# Substitutions in a minibinder against a GYD domain-containing protein

The surface that our binder covered was mostly helical, a patch of alanine, leucine and isoleucine side chains mixed with polar and positively charged ones. It belonged to our target, a bacterial GYD domain-containing protein, and the 93-residue minibinder lay against it with its second and fourth helices.

The target sequence was: MTTFFMFGKYSQEALKKISADRTRKAVHQIQKLGGTVKSVYALLGENDLVFIVNLPSAAQATIASIALARLTGISFKTSTAIPVNEFDTLMKKYA

The starting binder was: SIEVPKKAIKQYIAKLKKGELDDEDLLDLLIAMINHFEAAKGMKDDPGAQAKGYAILMNFAAEIASLFRKKGLQSMLKDLQDAVKVMKELINQ

This is the structural model for those sequences.
Amino acid sequence: MTTFFMFGKYSQEALKKISADRTRKAVHQIQKLGGTVKSVYALLGENDLVFIVNLPSAAQATIASIALARLTGISFKTSTAIPVNEFDTLMKKYA
Amino acid sequence: SIEVPKKAIKQYIAKLKKGELDDEDLLDLLIAMINHFEAAKGMKDDPGAQAKGYAILMNFAAEIASLFRKKGLQSMLKDLQDAVKVMKELINQ
């Protein structure tokens, strides 16, 4: 399991389709890929929202981006993420 | 096993030849392709079988892409190409 941050920006089409059910359907698609949605945040700034998800690999994260884009019309840019304590441990290995 | 996702991919190709895929069909097809990829990746103890598994998947991708182009399904073609690109990058790691 790997954590992914999926940053999304609304299109004009997605703004027309805002509904309470879209988050529930998005969670279902992540579960269908063997993952979980940890959190969803609306953002102020360059991006409009973020899905924080656990998925088995980058392959499933790519399909998740496709699925959510088709459901919502939102364009996603996705990054892998590790907890900061794990990152700090890795960096001490090189000190 | 590679045979289960391989059979699923063939069934979606047959459906696409006869008619259309909806969004759920496309997503299930892409999931089947990922499952085929993961099965081939797991054959690390038999590099010949692994390479053959990857080749079979790429041949499926080429056939599906051709069908999407013929039918003018540009949105589905783009999504297929994005998924295939990621799988190709992972093969080369």

All the structures and binding effects here were predicted by computer, and none was measured at the bench. Each mutant carried one binder substitution and was compared with the reference, meaning the best design up to that point.

## D79V

We begin on helix 4, where valine replaced Asp79. The aspartate had rested against the target's Ile66 and formed a salt bridge with its Arg70. The predicted effect on binding was negative, so aspartate stayed. The mutant could not be placed reliably on the target, but the lost charge pairing was a plausible cause.

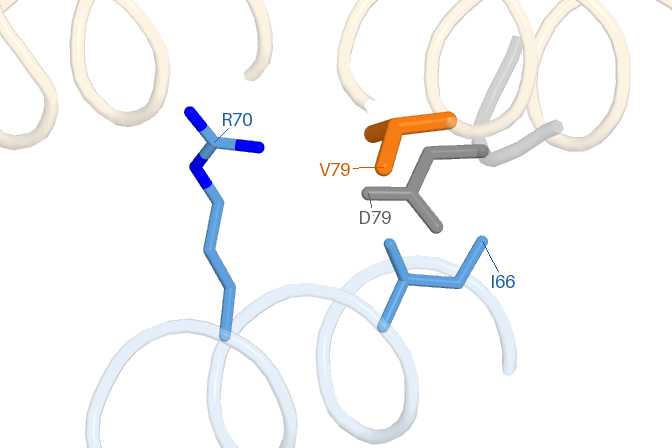
D79V beside target Ile66 and Arg70, with the old side chain gray, the new one orange and target residues blue. Dashes in these pictures mark polar contacts in a single prediction; some don't hold up in repeat predictions, and the text doesn't count them.

## S75A

One turn away, the binder's Ser75 became alanine. It had made hydrogen bonds to the target's Arg70, including one involving backbone. The modelled complex was likely looser than the reference's, and serine remained. No dependable arrangement emerged, so we can only infer that the hydroxyl had helped hold the arginine.

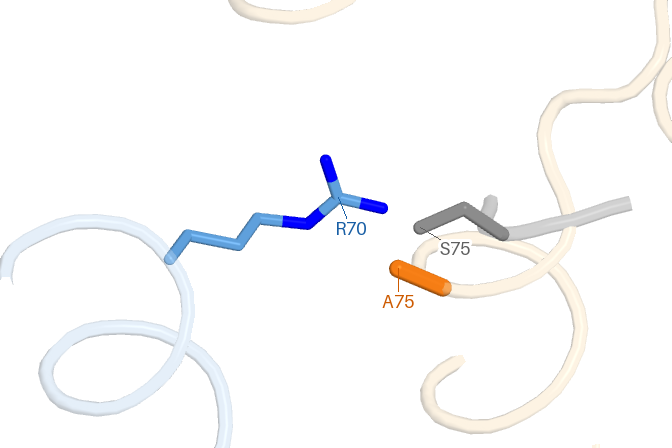
S75A, laid onto the reference's pose, with target Arg70.

## D28S

On helix 2, serine replaced Asp28, the salt-bridge partner of the target's Lys32. The computed consequence for complex formation was a loss, and the reference stood. The mutant's position was uncertain, but a short, neutral serine probably could not replace the attraction between opposite charges.

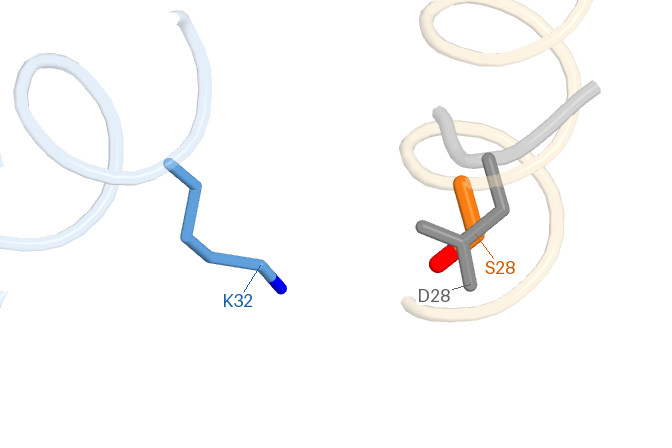
D28S with target Lys32.

## D79M

The binder's Asp79, which touched the target's Ile66 and Arg70, was next exchanged for methionine. This mutant's predicted binding underperformed the reference, and it was set aside. It gave no trustworthy binding geometry. Flexible methionine and branched valine both lack a charge, which pointed toward the missing salt bridge.

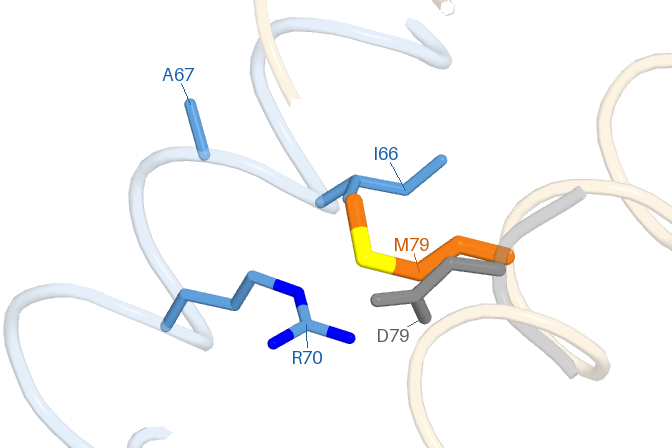
D79M, laid onto the reference's pose, with target Ile66, Ala67 and Arg70.

## L26V

The binder's Leu26, which leaned on the target's Arg70, was shortened to valine. Checked in silico, this looked like a downgrade, so leucine was kept. The new contacts could not be assigned with confidence. Valine may have fallen short of the arginine, and it is also less comfortable in a helix.

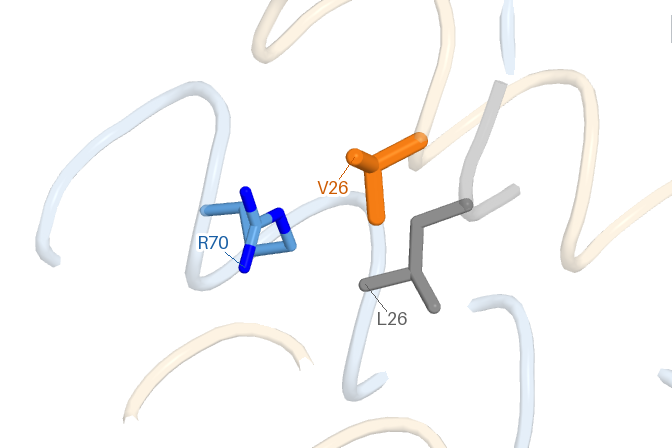
L26V with target Arg70.

## D82R

On helix 4, arginine replaced Asp82, which had only grazed the target's Thr62. The predicted effect on binding was positive, and this mutant became the reference. Arg82 packed against Thr62 and hydrogen-bonded to the target's Ser65. Its longer side chain apparently spanned a gap that aspartate could not.

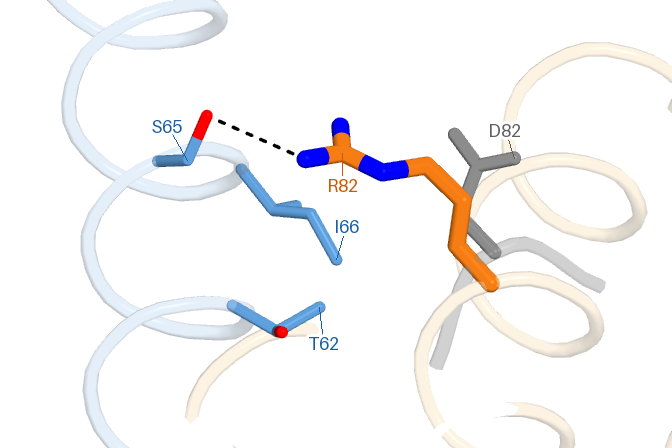
D82R with target Thr62, Ser65 and Ile66.

## I34G

On helix 2, Ile34 sat against the target's Ala59, Gln60 and Ile63, and glycine removed its side chain altogether. The modelled complex was likely far tighter than the reference's, and I34G was carried forward alongside D82R.

The glycine merely brushed Gln60 and Ile63, but its neighbours changed partners. The binder's Asn35 gained hydrogen bonds to the target's Gln60 and Lys32 backbone. The binder's Leu27 traded target Ile66 for Arg70, while its Leu30 left target Ile63 and Ile66. Removing bulk probably let the helix settle differently, enough to outweigh both the lost packing and glycine's usual cost to a helix.

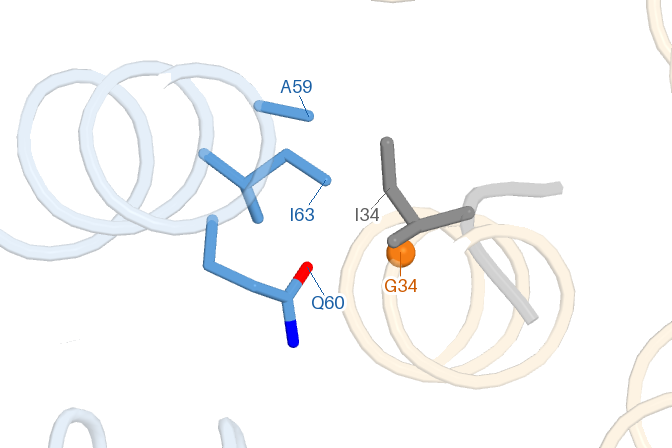
I34G with target Ala59, Gln60 and Ile63.

## F37V

A turn further along, valine replaced the binder's Phe37, which lay on the target's Ala59. The computed consequence for complex formation was a large loss, and phenylalanine stayed. Val37 made no consistent contact with the target. The binder's Leu90 also lost Ala59, although its Met87 picked up target Ile63. It seemed to take a large side chain to reach the small alanine from here.

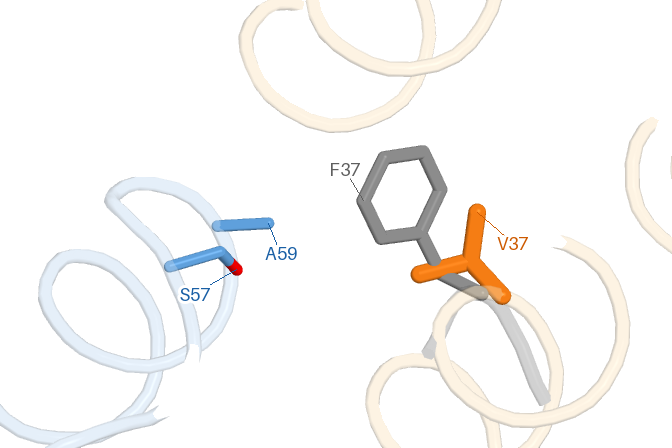
F37V with target Ser57 and Ala59.

## N35Y

Tyrosine then replaced the binder's Asn35, which hydrogen-bonded to the target's Gln60 and Lys32 backbone. In predicted binding, this mutant underperformed the reference and was dropped.

Tyr35 bonded to the backbone of the target's Lys32 and Gly34 and packed against its Lys32 and Leu33. Elsewhere, binder Leu30 regained target Ile66, and binder Leu27 lost target Arg70. The added packing apparently did not make up for what went missing, notably the bond to Gln60.

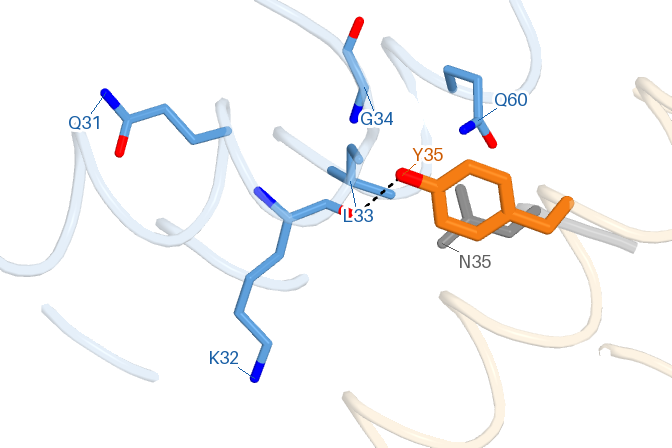
N35Y with target Gln31, Lys32, Leu33, Gly34 and Gln60.

## N35D

The same asparagine, bridging the target's Lys32 backbone and Gln60, was also changed to aspartate. The in silico check suggested a downgrade, so Asn35 remained. Asp35 hardly reached either partner, though the binder's Leu90 gained target Ala58. Aspartate has nearly the shape of asparagine but cannot donate a hydrogen bond, which suggested that the amide itself mattered.

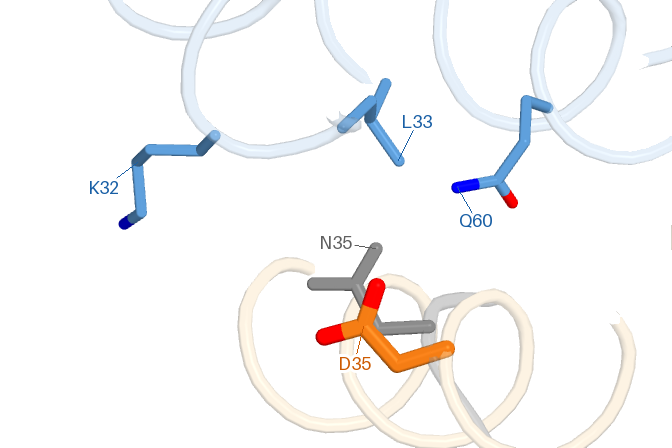
N35D with target Lys32, Leu33 and Gln60.

## L27I

On helix 2, Leu27 touched the target's Ala67 and Arg70, and it was swapped for its isomer, isoleucine. The predicted effect on binding was positive, and L27I joined D82R and I34G in the reference. Ile27 touched the same residues, so the contacts did not explain the gain.

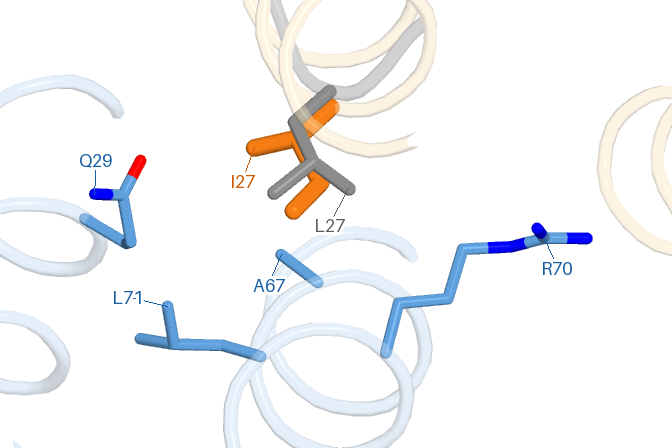
L27I with target Gln29, Ala67, Arg70 and Leu71.

## G34L

Leucine next replaced the binder's Gly34, which only skimmed the target's Gln60 and Ile63. The modelled complex was likely far looser than the reference's, and glycine was retained.

Leu34 packed against both residues, and the binder's Asp23, Ile27 and Leu30 gained packing with the target's Arg70, Leu71 and Ile63, respectively. However, Ile27 left Arg70, and the binder's Asn35 lost its hydrogen bonds to the target. Like isoleucine before it, leucine probably propped the helix where Asn35 could not make those bonds.

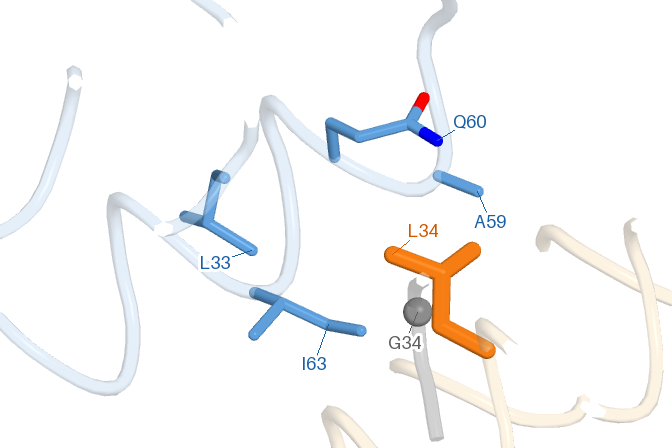
G34L with target Leu33, Ala59, Gln60 and Ile63.

## E38P

Proline replaced Glu38 on helix 2. The glutamate had lain against the target's Pro56 and Gln60 and hydrogen-bonded to its loop residue Ser57. The computed consequence for complex formation was a large loss, leaving the reference unchanged. No reliable placement was found. Proline cannot reproduce that side-chain bond and tends to disrupt helices, and either could have contributed.

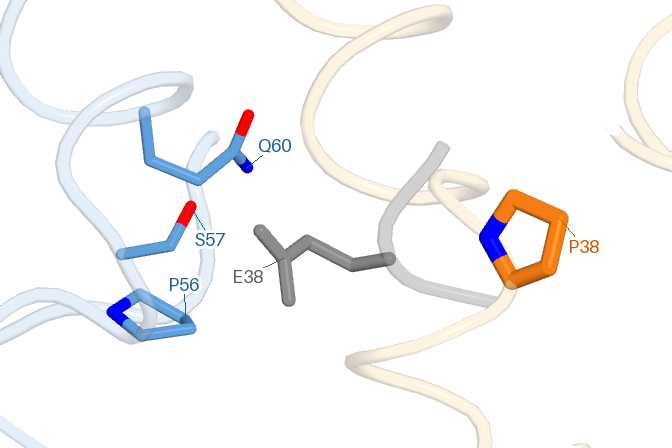
E38P, laid onto the reference's pose, with target Pro56, Ser57 and Gln60.

## I31Y

The binder's Ile31, nestled against the target's Lys32 and Leu33, became tyrosine. This mutant was predicted to underperform the reference in binding, so isoleucine stayed.

Tyr31 kept those partners, added the target's Gln29, Ile63 and Ala67, and hydrogen-bonded to Gln29. Yet binder Asn35 lost its bond to the Lys32 backbone, binder Arg82 lost its bond to target Ser65, and binder Ile27 shifted from target Arg70 to Leu71. The bulky ring seemed to win local contacts at the expense of the wider fit.

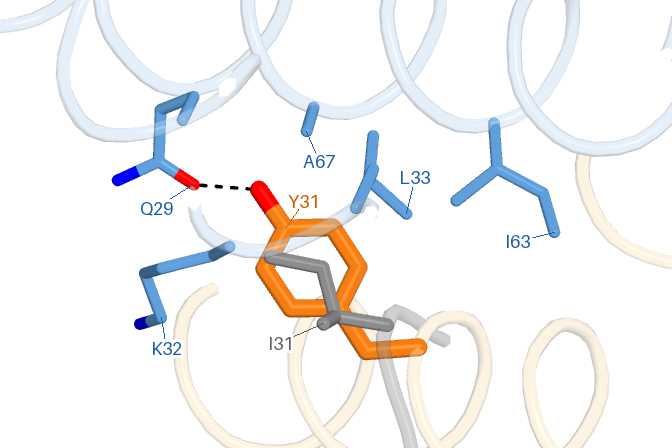
I31Y with target Gln29, Lys32, Leu33, Ile63 and Ala67.

## D79L

Back on helix 4, leucine replaced Asp79, which still touched the target's Ile66 and paired with its Arg70. Checked in silico, it looked like a downgrade and was not kept. Leu79 packed against both residues, but the salt bridge was gone, as were the hydrogen bonds from binder Ser75 to Arg70 and from binder Arg82 to target Ser65. Together with valine and methionine, this suggested that hydrophobic contact could not stand in for the charge.

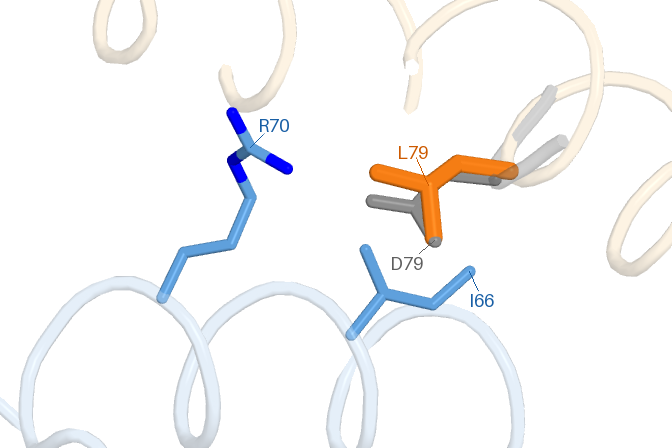
D79L with target Ile66 and Arg70.

## R82M

Methionine replaced the binder's Arg82, which by now lay along the target's Thr62 and Ile66 and bonded to its Ser65. The predicted effect on binding was about neutral, and the reference kept arginine. Met82 preserved the packing without the hydrogen bond, so arginine's advantage over aspartate may have come mainly from reach and packing.

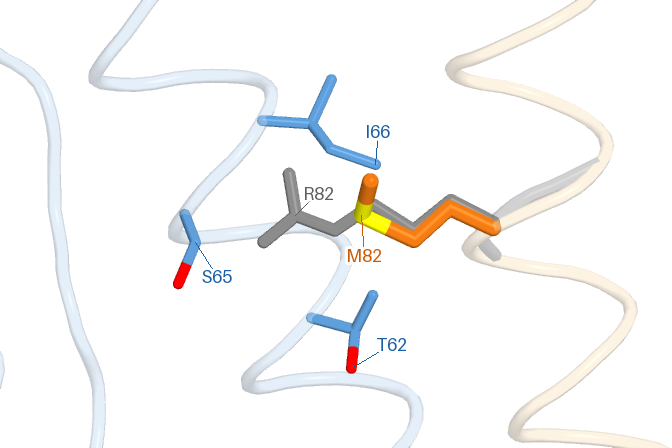
R82M with target Thr62, Ser65 and Ile66.

## The resulting design and its interface

The best design overall carried L27I, I34G and D82R. It was predicted to bind far better than the start, and its interface was modelled with confidence.

Its sequence was: SIEVPKKAIKQYIAKLKKGELDDEDLIDLLIAMGNHFEAAKGMKDDPGAQAKGYAILMNFAAEIASLFRKKGLQSMLKDLQRAVKVMKELINQ

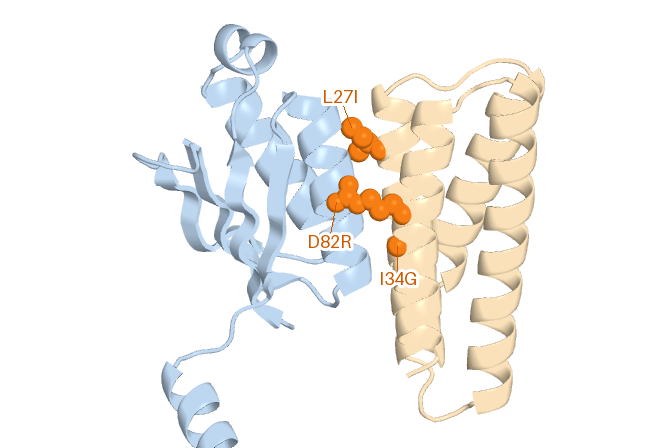
The whole final complex, with the target pale blue, the binder pale orange and the side chains that differ from the start as orange spheres.

So what did this target want from a binder? The predictions favored acidic side chains opposite its positive charges, with binder Asp28 facing target Lys32 and binder Asp79 facing target Arg70. The binder's Ser75 and Leu26 supported that arginine, as did a salt bridge from its Asp23, which was never varied. The other favored polar residues were Asn35, bonding to the target's Gln60 and Lys32 backbone, and Glu38, reaching the target's Ser57.

For packing, the predictions favored isoleucine at binder positions 27 and 31, phenylalanine at 37 over target Ala59, and a long side chain, arginine or methionine, at 82. At binder position 34 they preferred glycine to isoleucine or leucine. They argued against removing the charges at 28 and 79, shrinking positions 26 and 37, putting proline at 38, and adding bulk at 31, 34 or 35, where extra packing came with the loss of hydrogen bonds seen in the reference.